# Tuning an antibody Fv against a YCII-related protein

The target is a YCII-related domain-containing protein from a Nitrososphaeria archaeon: MGMEQHYYVVILEPVGDQSEAAKHRAEHLAYLEEQKRRGKLLLGGRFTDGSGGMYILLVSDRTEAEEIANKDPYCRLGFRAPKIKEWERTF

The starting Fv is: VH: EVQLEESGPELVRPGTSVKISCKASGYTSDTLKIGWVKQRPGHGFEWIGDIYVQYGSATNNEKFRGKAILTADTSSSTAYMQLSSLTSEDSAVYFCARRNLIILGFDYWGQGTSVTVSS VL: DIVLTQAAFSNPVTLGASASISCRSSKSLVANNGVNNLYWYLQKPGQSPQLLIYQASNRASGAPDRFSGSGSGTDFTLRISRVEAEDVGVYYCAQNTERPDTFGGGTKLEIK

Co-folded model of the target and the binder:
Amino acid sequence: MGMEQHYYVVILEPVGDQSEAAKHRAEHLAYLEEQKRRGKLLLGGRFTDGSGGMYILLVSDRTEAEEIANKDPYCRLGFRAPKIKEWERTF
Amino acid sequence: EVQLEESGPELVRPGTSVKISCKASGYTSDTLKIGWVKQRPGHGFEWIGDIYVQYGSATNNEKFRGKAILTADTSSSTAYMQLSSLTSEDSAVYFCARRNLIILGFDYWGQGTSVTVSS
Amino acid sequence: DIVLTQAAFSNPVTLGASASISCRSSKSLVANNGVNNLYWYLQKPGQSPQLLIYQASNRASGAPDRFSGSGSGTDFTLRISRVEAEDVGVYYCAQNTERPDTFGGGTKLEIK
């Protein structure tokens, strides 16, 4: 088991027309809820200006963060492109 | 602040169906998730399933597949549960409750709907 | 399914004394971030349940500060300091670590 975990900010940037993405929002939310039940997703939400959303992961390394982000239905189906940055929590 | 109002008590015959409602008010989130829970004396609480009201998307306990159907009406912020092929084992109090999406627990509960199945 | 086990009754307590209610899980409830997805609900006579404790140890909004939760993994305790008459009811633990959500059988708090 890994003893050290790291924070990753995942920004989901829209790719192309988002009208089809709306049909998959329930699947996206269910995926994120599962990651939250497992303690790998800490916070998630949408930007109020409609420019996409983000979530914060707590996982072992960047590879795991990428796997989680790429399995997100929004990313797997090509509606969002994940931008992933490791983040050091100060507060 | 959040309130959940369930429909009134039901006295029904075996083999029939019943549909109960849960109307939400006083919430501020654009996403509302309502769970349904069955309570019988001596059997405690059983989780039936959850539904995202805005999307009509439900997750059901497999134990209740074929028994309970969860639906929703987004415009009225109302969740519904239909119980089919009623038997005496379906006599219970049925609660709806809001699943808080941050803590994942049920933080607001309806008053409960008593369903009595009698011949 | 994860089974949560509670004794059906607490020992009767006098007003102002402390009470403890235990919940044992058939499987660890600890998540990747160290949080235990274990919840305590109180159902007072004739009322709907109310959330008292979330994630094992955090008091819900409106829960009196005499309620506290502790434990990790498979063993959890709800403690009530200075029991009051309004604390009478049945206390349920619940988990949502794995589907389906499950509840303990409930522990009735009695005041003598």
């Amino acid at each position: 088991m890994g003893m050290e975990q790291h924070y990753y900010v995942v920004i989901l940037e829209p790719v192309g027309d988002q009208s089809e993405a709306a049909k998959h929002r329930a699947e996206h939310l269910a995926y994120l809820e599962e990651q939250k039940r497992r303690g790998k997703l800490l916070l998630g939400g949408r930007f109020t200006d409609g420019s996409g959303g983000m979530y914060i992961l707590l996982v072992s390394d960047r590879t795991e963060a990428e796997e989680i982000a790429n399995k997100d239905p929004y990313c797997r189906l090509g509606f969002r492109a994940p931008k992933i940055k490791e983040w050091e929590r100060t507060f | 602040e959040v309130q959940l109002e369930e429909s009134g008590p039901e006295l029904v015959r075996p083999g029939t169906s019943v549909k109960i409602s849960c109307k939400a008010s006083g919430y501020t989130s654009d996403t509302l998730k309502i769970g349904w829970v069955k309570q019988r004396p001596g059997h405690g609480f059983e989780w039936i399933g959850d539904i995202y009201v805005q999307y009509g998307s439900a997750t059901n306990n497999e134990k209740f597949r074929g028994k309970a159907i969860l639906t929703a009406d987004t415009s009225s912020s109302t969740a519904y549960m239909q119980l089919s092929s009623l038997t005496s084992e379906d006599s219970a109090v049925y609660f709806c409750a809001r699943r808080n999406l941050i803590i994942l627990g049920f933080d607001y509960w309806g008053q409960g709907t008593s369903v009595t199945v009698s011949s | 399914d994860i089974v949560l086990t509670q004794a059906a009754f607490s020992n009767p307590v006098t007003l102002g004394a402390s009470a403890s209610i235990s919940c044992r899980s058939s499987k660890s409830l600890v998540a990747n971030n160290g949080v235990n997805n274990l919840y305590w609900y109180l159902q007072k006579p004739g009322q709907s349940p109310q959330l008292l404790i979330y994630q094992a140890s955090n008091r819900a909004s409106g829960a009196p500060d005499r309620f506290s939760g502790s434990g990790s993994g498979t063993d959890f305790t709800l403690r009530i300091s200075r029991v009051e008459a309004e604390d009478v009811g049945v206390y349920y633990c619940a988990q949502n670590t794995e589907r389906p959500d499950t509840f303990g059988g409930g522990t009735k708090l009695e005041i003598k």

The site centres on target residues R25, A26, L29, A30, E33, K36, R37 and R38, all helical. Beside them lie Q5, G39 and K40 in loops, and L42, R46 and L58 in strands.

Binder residues carry a VH or VL prefix and are numbered sequentially along each chain; unprefixed residues are the target's. Each variant is compared with the baseline, the best design so far. All structures and outcomes here are computed predictions, untested by experiment.

## VH Y52S

Problem: How does binding shift, if at all, with VH Y52S?

Solution: Predicted binding shifts downward. In CDR-H2, VH Y52 packs against L29 and hydrogen-bonds to E33. The variant cannot be placed reliably, but serine is probably too small to cover the leucine.

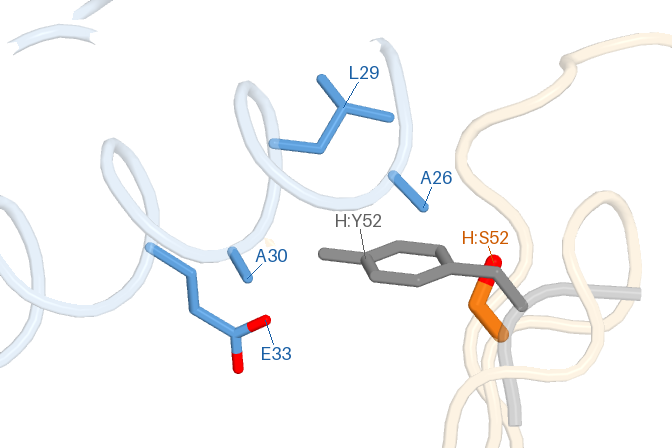
VH Y52S near A26, L29, A30 and E33, with the old side chain gray, the new one orange and target residues blue. Here and below, any dashes link polar atoms that lie close in one sampled model; a bond that most other predictions lack is treated as absent in the text.

## VH D30Y/Y55W

Problem: Does VH D30Y/Y55W help or harm binding?

Solution: It harms predicted binding badly. VH D30 in CDR-H1 forms a salt bridge with R46, while VH Y55 hydrogen-bonds to R25 and rests on R25, A26 and L29. The variant's pose is uncertain; losing the charge, losing the hydroxyl or adding bulk could each contribute.

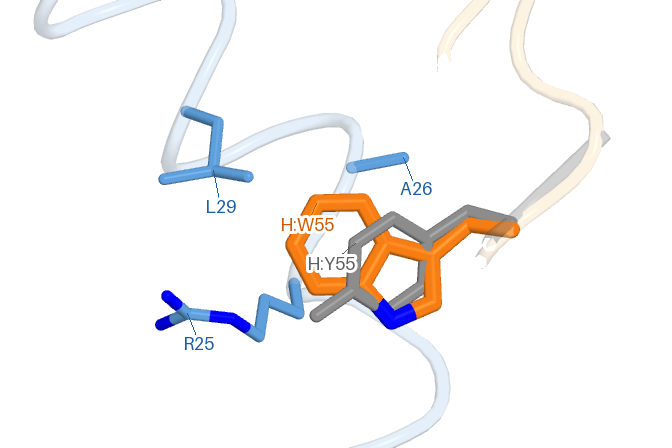
VH Y55W near R25, A26 and L29, with the variant laid onto the earlier pose.

## VH Y52D/L104V

Problem: Does VH Y52D/L104V impair binding?

Solution: Yes, severely, in the model. No dependable pose emerges. Aspartate would remove the ring from L29 and bring a negative charge toward E33. Valine shortens VH L104, the CDR-H3 residue lying against E33, K36 and R37. Either could be responsible.

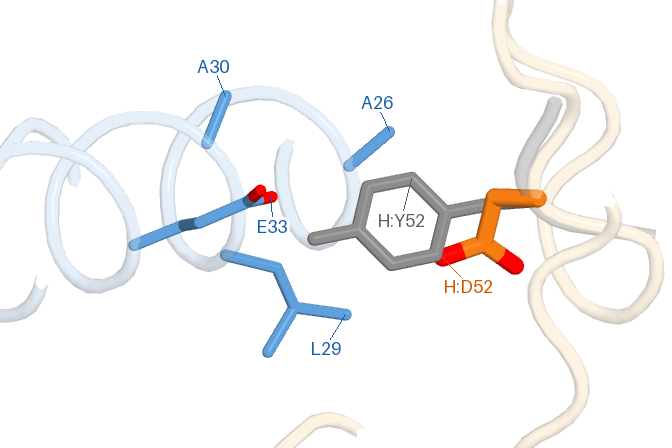
VH Y52D near A26, L29, A30 and E33, with the variant laid onto the earlier pose.

## VH I102R/VL R99W

Problem: Which way does VH I102R/VL R99W move binding?

Solution: Downward, by prediction. VH I102 makes a backbone hydrogen bond to K36, and VL R99 in CDR-L3 sits near the like-charged R37. Tryptophan would remove that repulsion, while the new arginine might introduce another near K36. Without a trustworthy pose, the cause stays open.

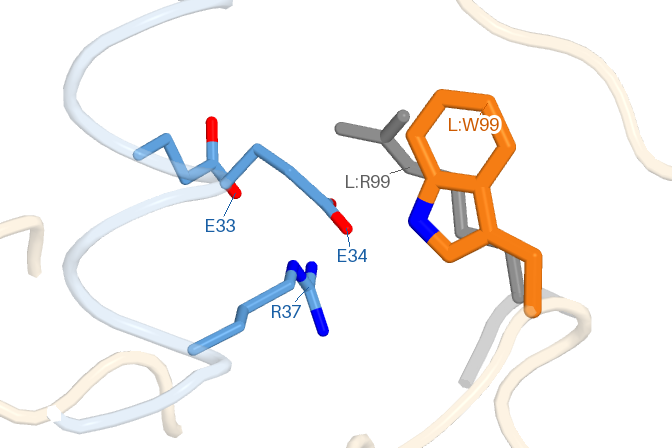
VL R99W near E33, E34 and R37.

## VL N96V/T97S

Problem: Is VL N96V/T97S a help or a harm?

Solution: A help to predicted binding, and this variant becomes the baseline. VL V96 keeps the backbone hydrogen bond to R37, and VL S97 gives up threonine's glancing contact there. Elsewhere, VL N33 gains a backbone-to-backbone hydrogen bond with G39, and VL R99 a salt bridge with E34. The pair may help the light-chain loops settle, though neither mutation can be credited alone.

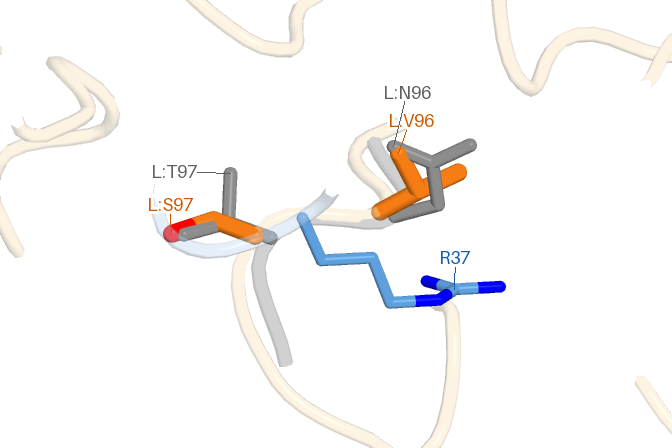
VL N96V/T97S beside R37.

## VH D50Q

Problem: Is binding impaired by VH D50Q?

Solution: Yes, modelled binding is impaired. Glutamine replaces a like-charge approach to E33 with a hydrogen bond, which looks attractive locally. However, VH Y55 lets go of R25 and A26 and packs on R46, while VL N32 loses its backbone bond to Q5. These losses apparently outweigh the gains, which include a backbone bond from VH L101 to K36.

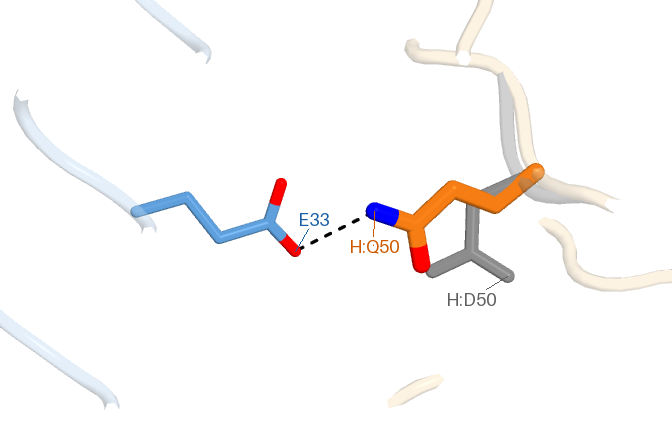
VH D50Q beside E33, with the old binder laid onto the new pose.

## VH Y52F/VL V96F

Problem: What shift, if any, comes with VH Y52F/VL V96F?

Solution: Expected binding shifts upward, and both mutations join the baseline. VH F52 still packs on L29 but no longer hydrogen-bonds to E33. VL F96 retains the backbone bond to R37, and VL N32 loses its backbone bond to Q5. The contacts do not explain the gain, but alongside the serine result they suggest that the ring at VH 52 matters more than the hydroxyl.

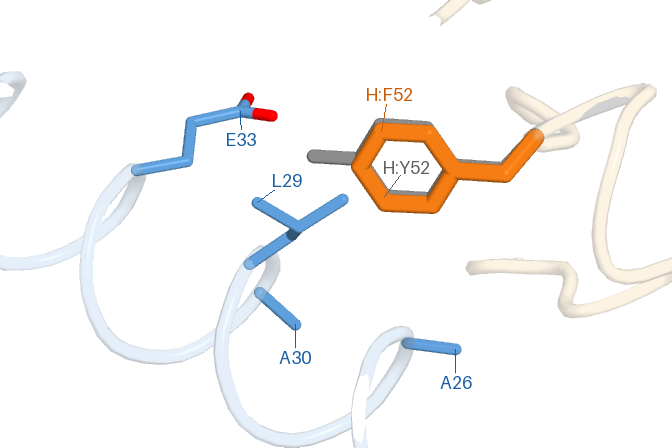
VH Y52F near A26, L29, A30 and E33.

## VH K33R/VL N33L

Problem: Does VH K33R/VL N33L help or harm?

Solution: It does great harm to predicted binding. VH R33 preserves lysine's salt bridge with E33. In CDR-L1, VL L33 still packs on L42 and reaches L58, but loses asparagine's packing and backbone bond with G39. Its neighbours VL A31 and VL N32 also lose contacts with R38. A displaced CDR-L1 is a plausible cause, though the arginine may contribute.

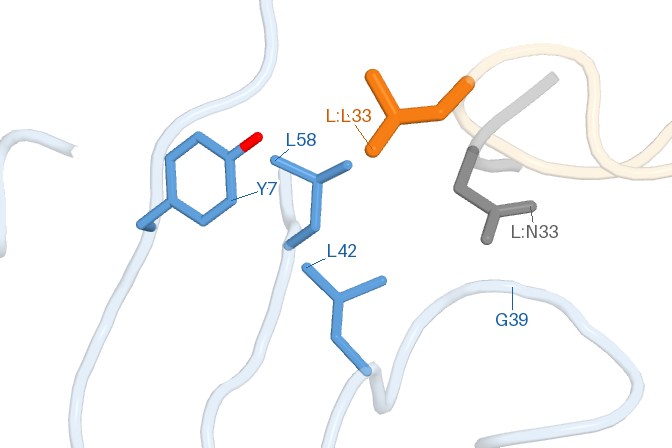
VL N33L near Y7, G39, L42 and L58.

## VH R99W

Problem: Does VH R99W impair binding?

Solution: No, it improves predicted binding and is carried forward. The CDR-H3 arginine sits near R37, positive against positive. Tryptophan instead packs on E33 and R37 and hydrogen-bonds to E33. VH L101 also gains a backbone bond to K36, and VH D50 no longer lies close to E33. The indole probably suits this spot because it offers a broad, uncharged face and a hydrogen-bond donor.

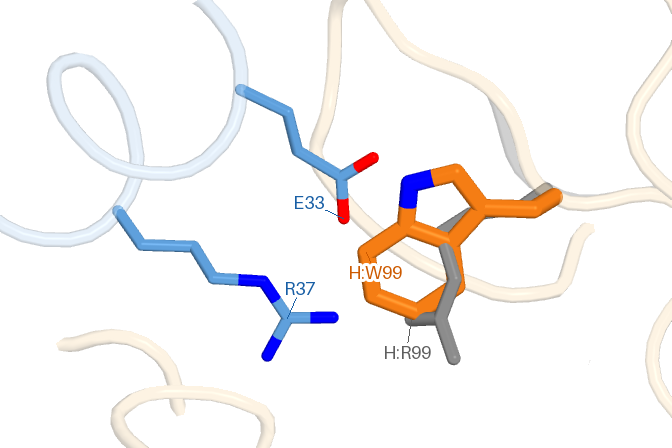
VH R99W beside E33 and R37.

## VL S97I

Problem: How does binding respond to VL S97I?

Solution: It shifts downward in the model. Isoleucine, like serine, only grazes R37. VH F52 gains packing on A30, but VL N37 loses its hydrogen bond to the R37 backbone, and VH K33 ends up near the charge of R37. The branched side chain seems to disturb its surroundings without adding a useful contact.

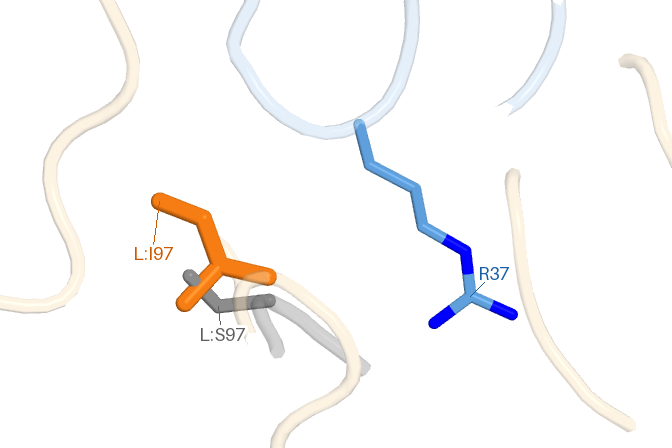
VL S97I beside R37.

## VH S57Q/W99R

Problem: Is binding helped or harmed by VH S57Q/W99R?

Solution: Harmed, by prediction. Where serine only brushes A26, VH Q57 packs against it and hydrogen-bonds to the E27 backbone. Restoring VH R99, however, gives up tryptophan's contacts and the VH L101 bond to K36, and brings back the like-charge approaches to R37 and E33. The reversion is the likely cause, given the result for VH R99W alone.

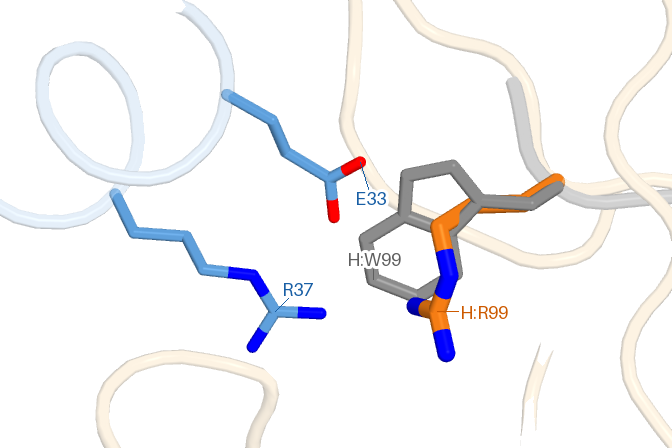
VH W99R beside E33 and R37.

## VH L104Y

Problem: Does binding suffer with VH L104Y?

Solution: Yes, predicted binding is greatly impaired. Leucine packs on K36 and R37; tyrosine keeps K36 and hydrogen-bonds to E33, but leaves R37. Farther away, VH D30 loses its salt bridge with R46, and VH Y55 trades R25 and A26 for L29 and R46. The larger ring may push the heavy chain out of position.

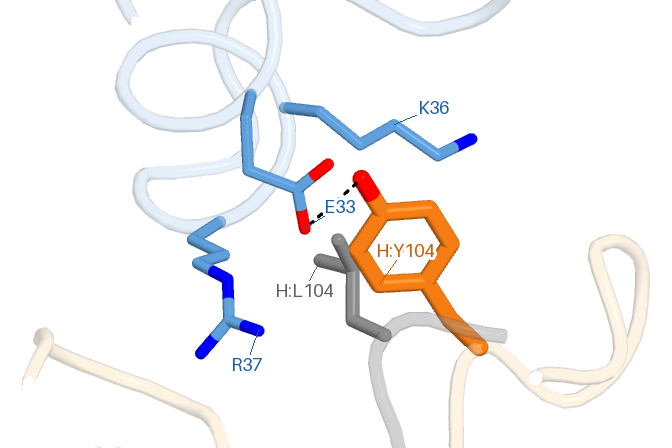
VH L104Y near E33, K36 and R37.

## VH D30L/VL N33G

Problem: Where does VH D30L/VL N33G take binding?

Solution: Computed binding goes down. In this baseline, VH D30 forms salt bridges with R25 and R46, whereas leucine scarcely reaches R46. VL G33 gives up asparagine's contacts with G39 and L42 and merely skims L58. The VH L101 bond to K36 also disappears. Both mutated positions lose contacts, so the blame cannot be divided.

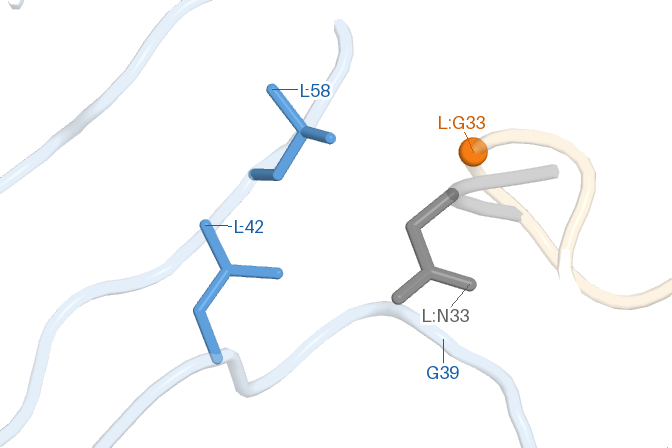
VL N33G near G39, L42 and L58.

## VH S57G/L104I

Problem: Does VH S57G/L104I help or harm binding?

Solution: Neither, really: predicted binding is about the same, and the baseline stays. Glycine, like serine, hardly meets A26, and isoleucine keeps leucine's packing on K36 and R37. Added CDR-H2 packing on A26 and L29 may offset losses elsewhere, including the CDR-H3 backbone bonds to K36.

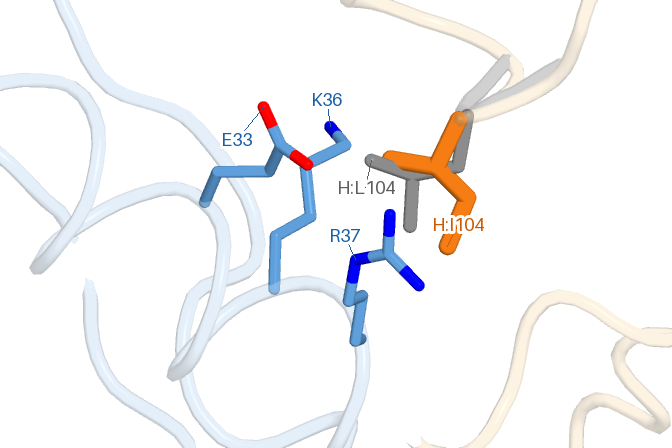
VH L104I near E33, K36 and R37.

## VL S97W

Problem: Does VL S97W impair binding?

Solution: Yes, the model predicts a steep loss. Unlike serine, tryptophan packs on R37 and R38 and makes a backbone hydrogen bond to R38. Yet VH W99 loses its packing on R37, VH L101 its bond to K36, and VL N32 its bond to the G39 backbone. As with isoleucine, added bulk here seems to displace more valuable contacts.

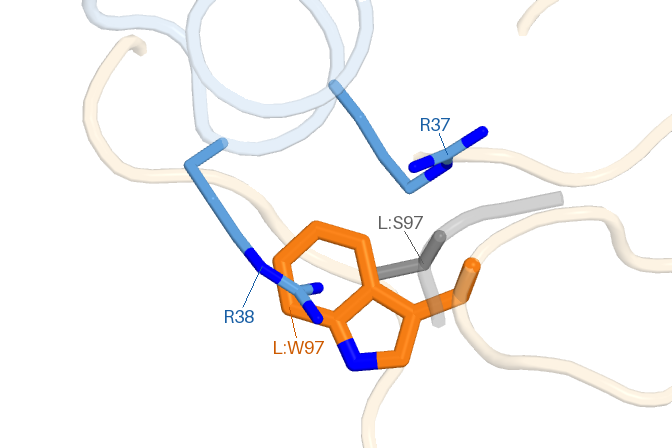
VL S97W beside R37 and R38.

## The resulting design

The best design carries VH Y52F/R99W and VL N96F/T97S. It is predicted to bind far better than the start, with a confidently modelled interface.

Its sequence is: VH: EVQLEESGPELVRPGTSVKISCKASGYTSDTLKIGWVKQRPGHGFEWIGDIFVQYGSATNNEKFRGKAILTADTSSSTAYMQLSSLTSEDSAVYFCARWNLIILGFDYWGQGTSVTVSS VL: DIVLTQAAFSNPVTLGASASISCRSSKSLVANNGVNNLYWYLQKPGQSPQLLIYQASNRASGAPDRFSGSGSGTDFTLRISRVEAEDVGVYYCAQFSERPDTFGGGTKLEIK

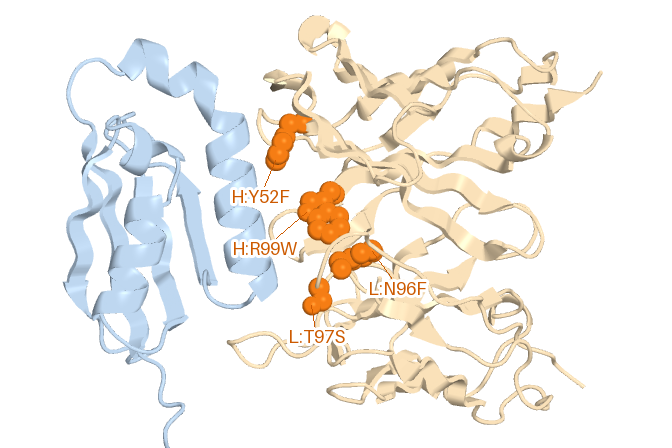
The final complex, with the target pale blue, the binder pale orange and side chains that differ from the start as orange spheres.

## What this target wants

Along the helical face, the predictions favor an aromatic ring at VH 52 against L29, and tryptophan rather than arginine at VH 99 against E33 and R37. The latter is the only improvement isolated to one mutation. VH 104 suits a leucine-sized aliphatic side chain against K36 and R37.

The favored design also keeps complementary charges: VH D30 with R25 and R46, VH K33 and VL R99 with E33, and VL D101 with R37. VH Y55 holds R25 and A26, while the asparagines at VL 32, 33 and 37 bond to the target backbone from R37 to G39. VL 96 binds through its own backbone and accommodates phenylalanine, and VL 97 is best kept small.

The predictions argue against shrinking VH 52, enlarging VH 104 or VL 97, and swapping VH D50 for glutamine. Replacing VH D30 or VL N33 also fares poorly, though only in paired mutations. Above all, they favor preserving the existing interface over adding a local contact that dislodges others.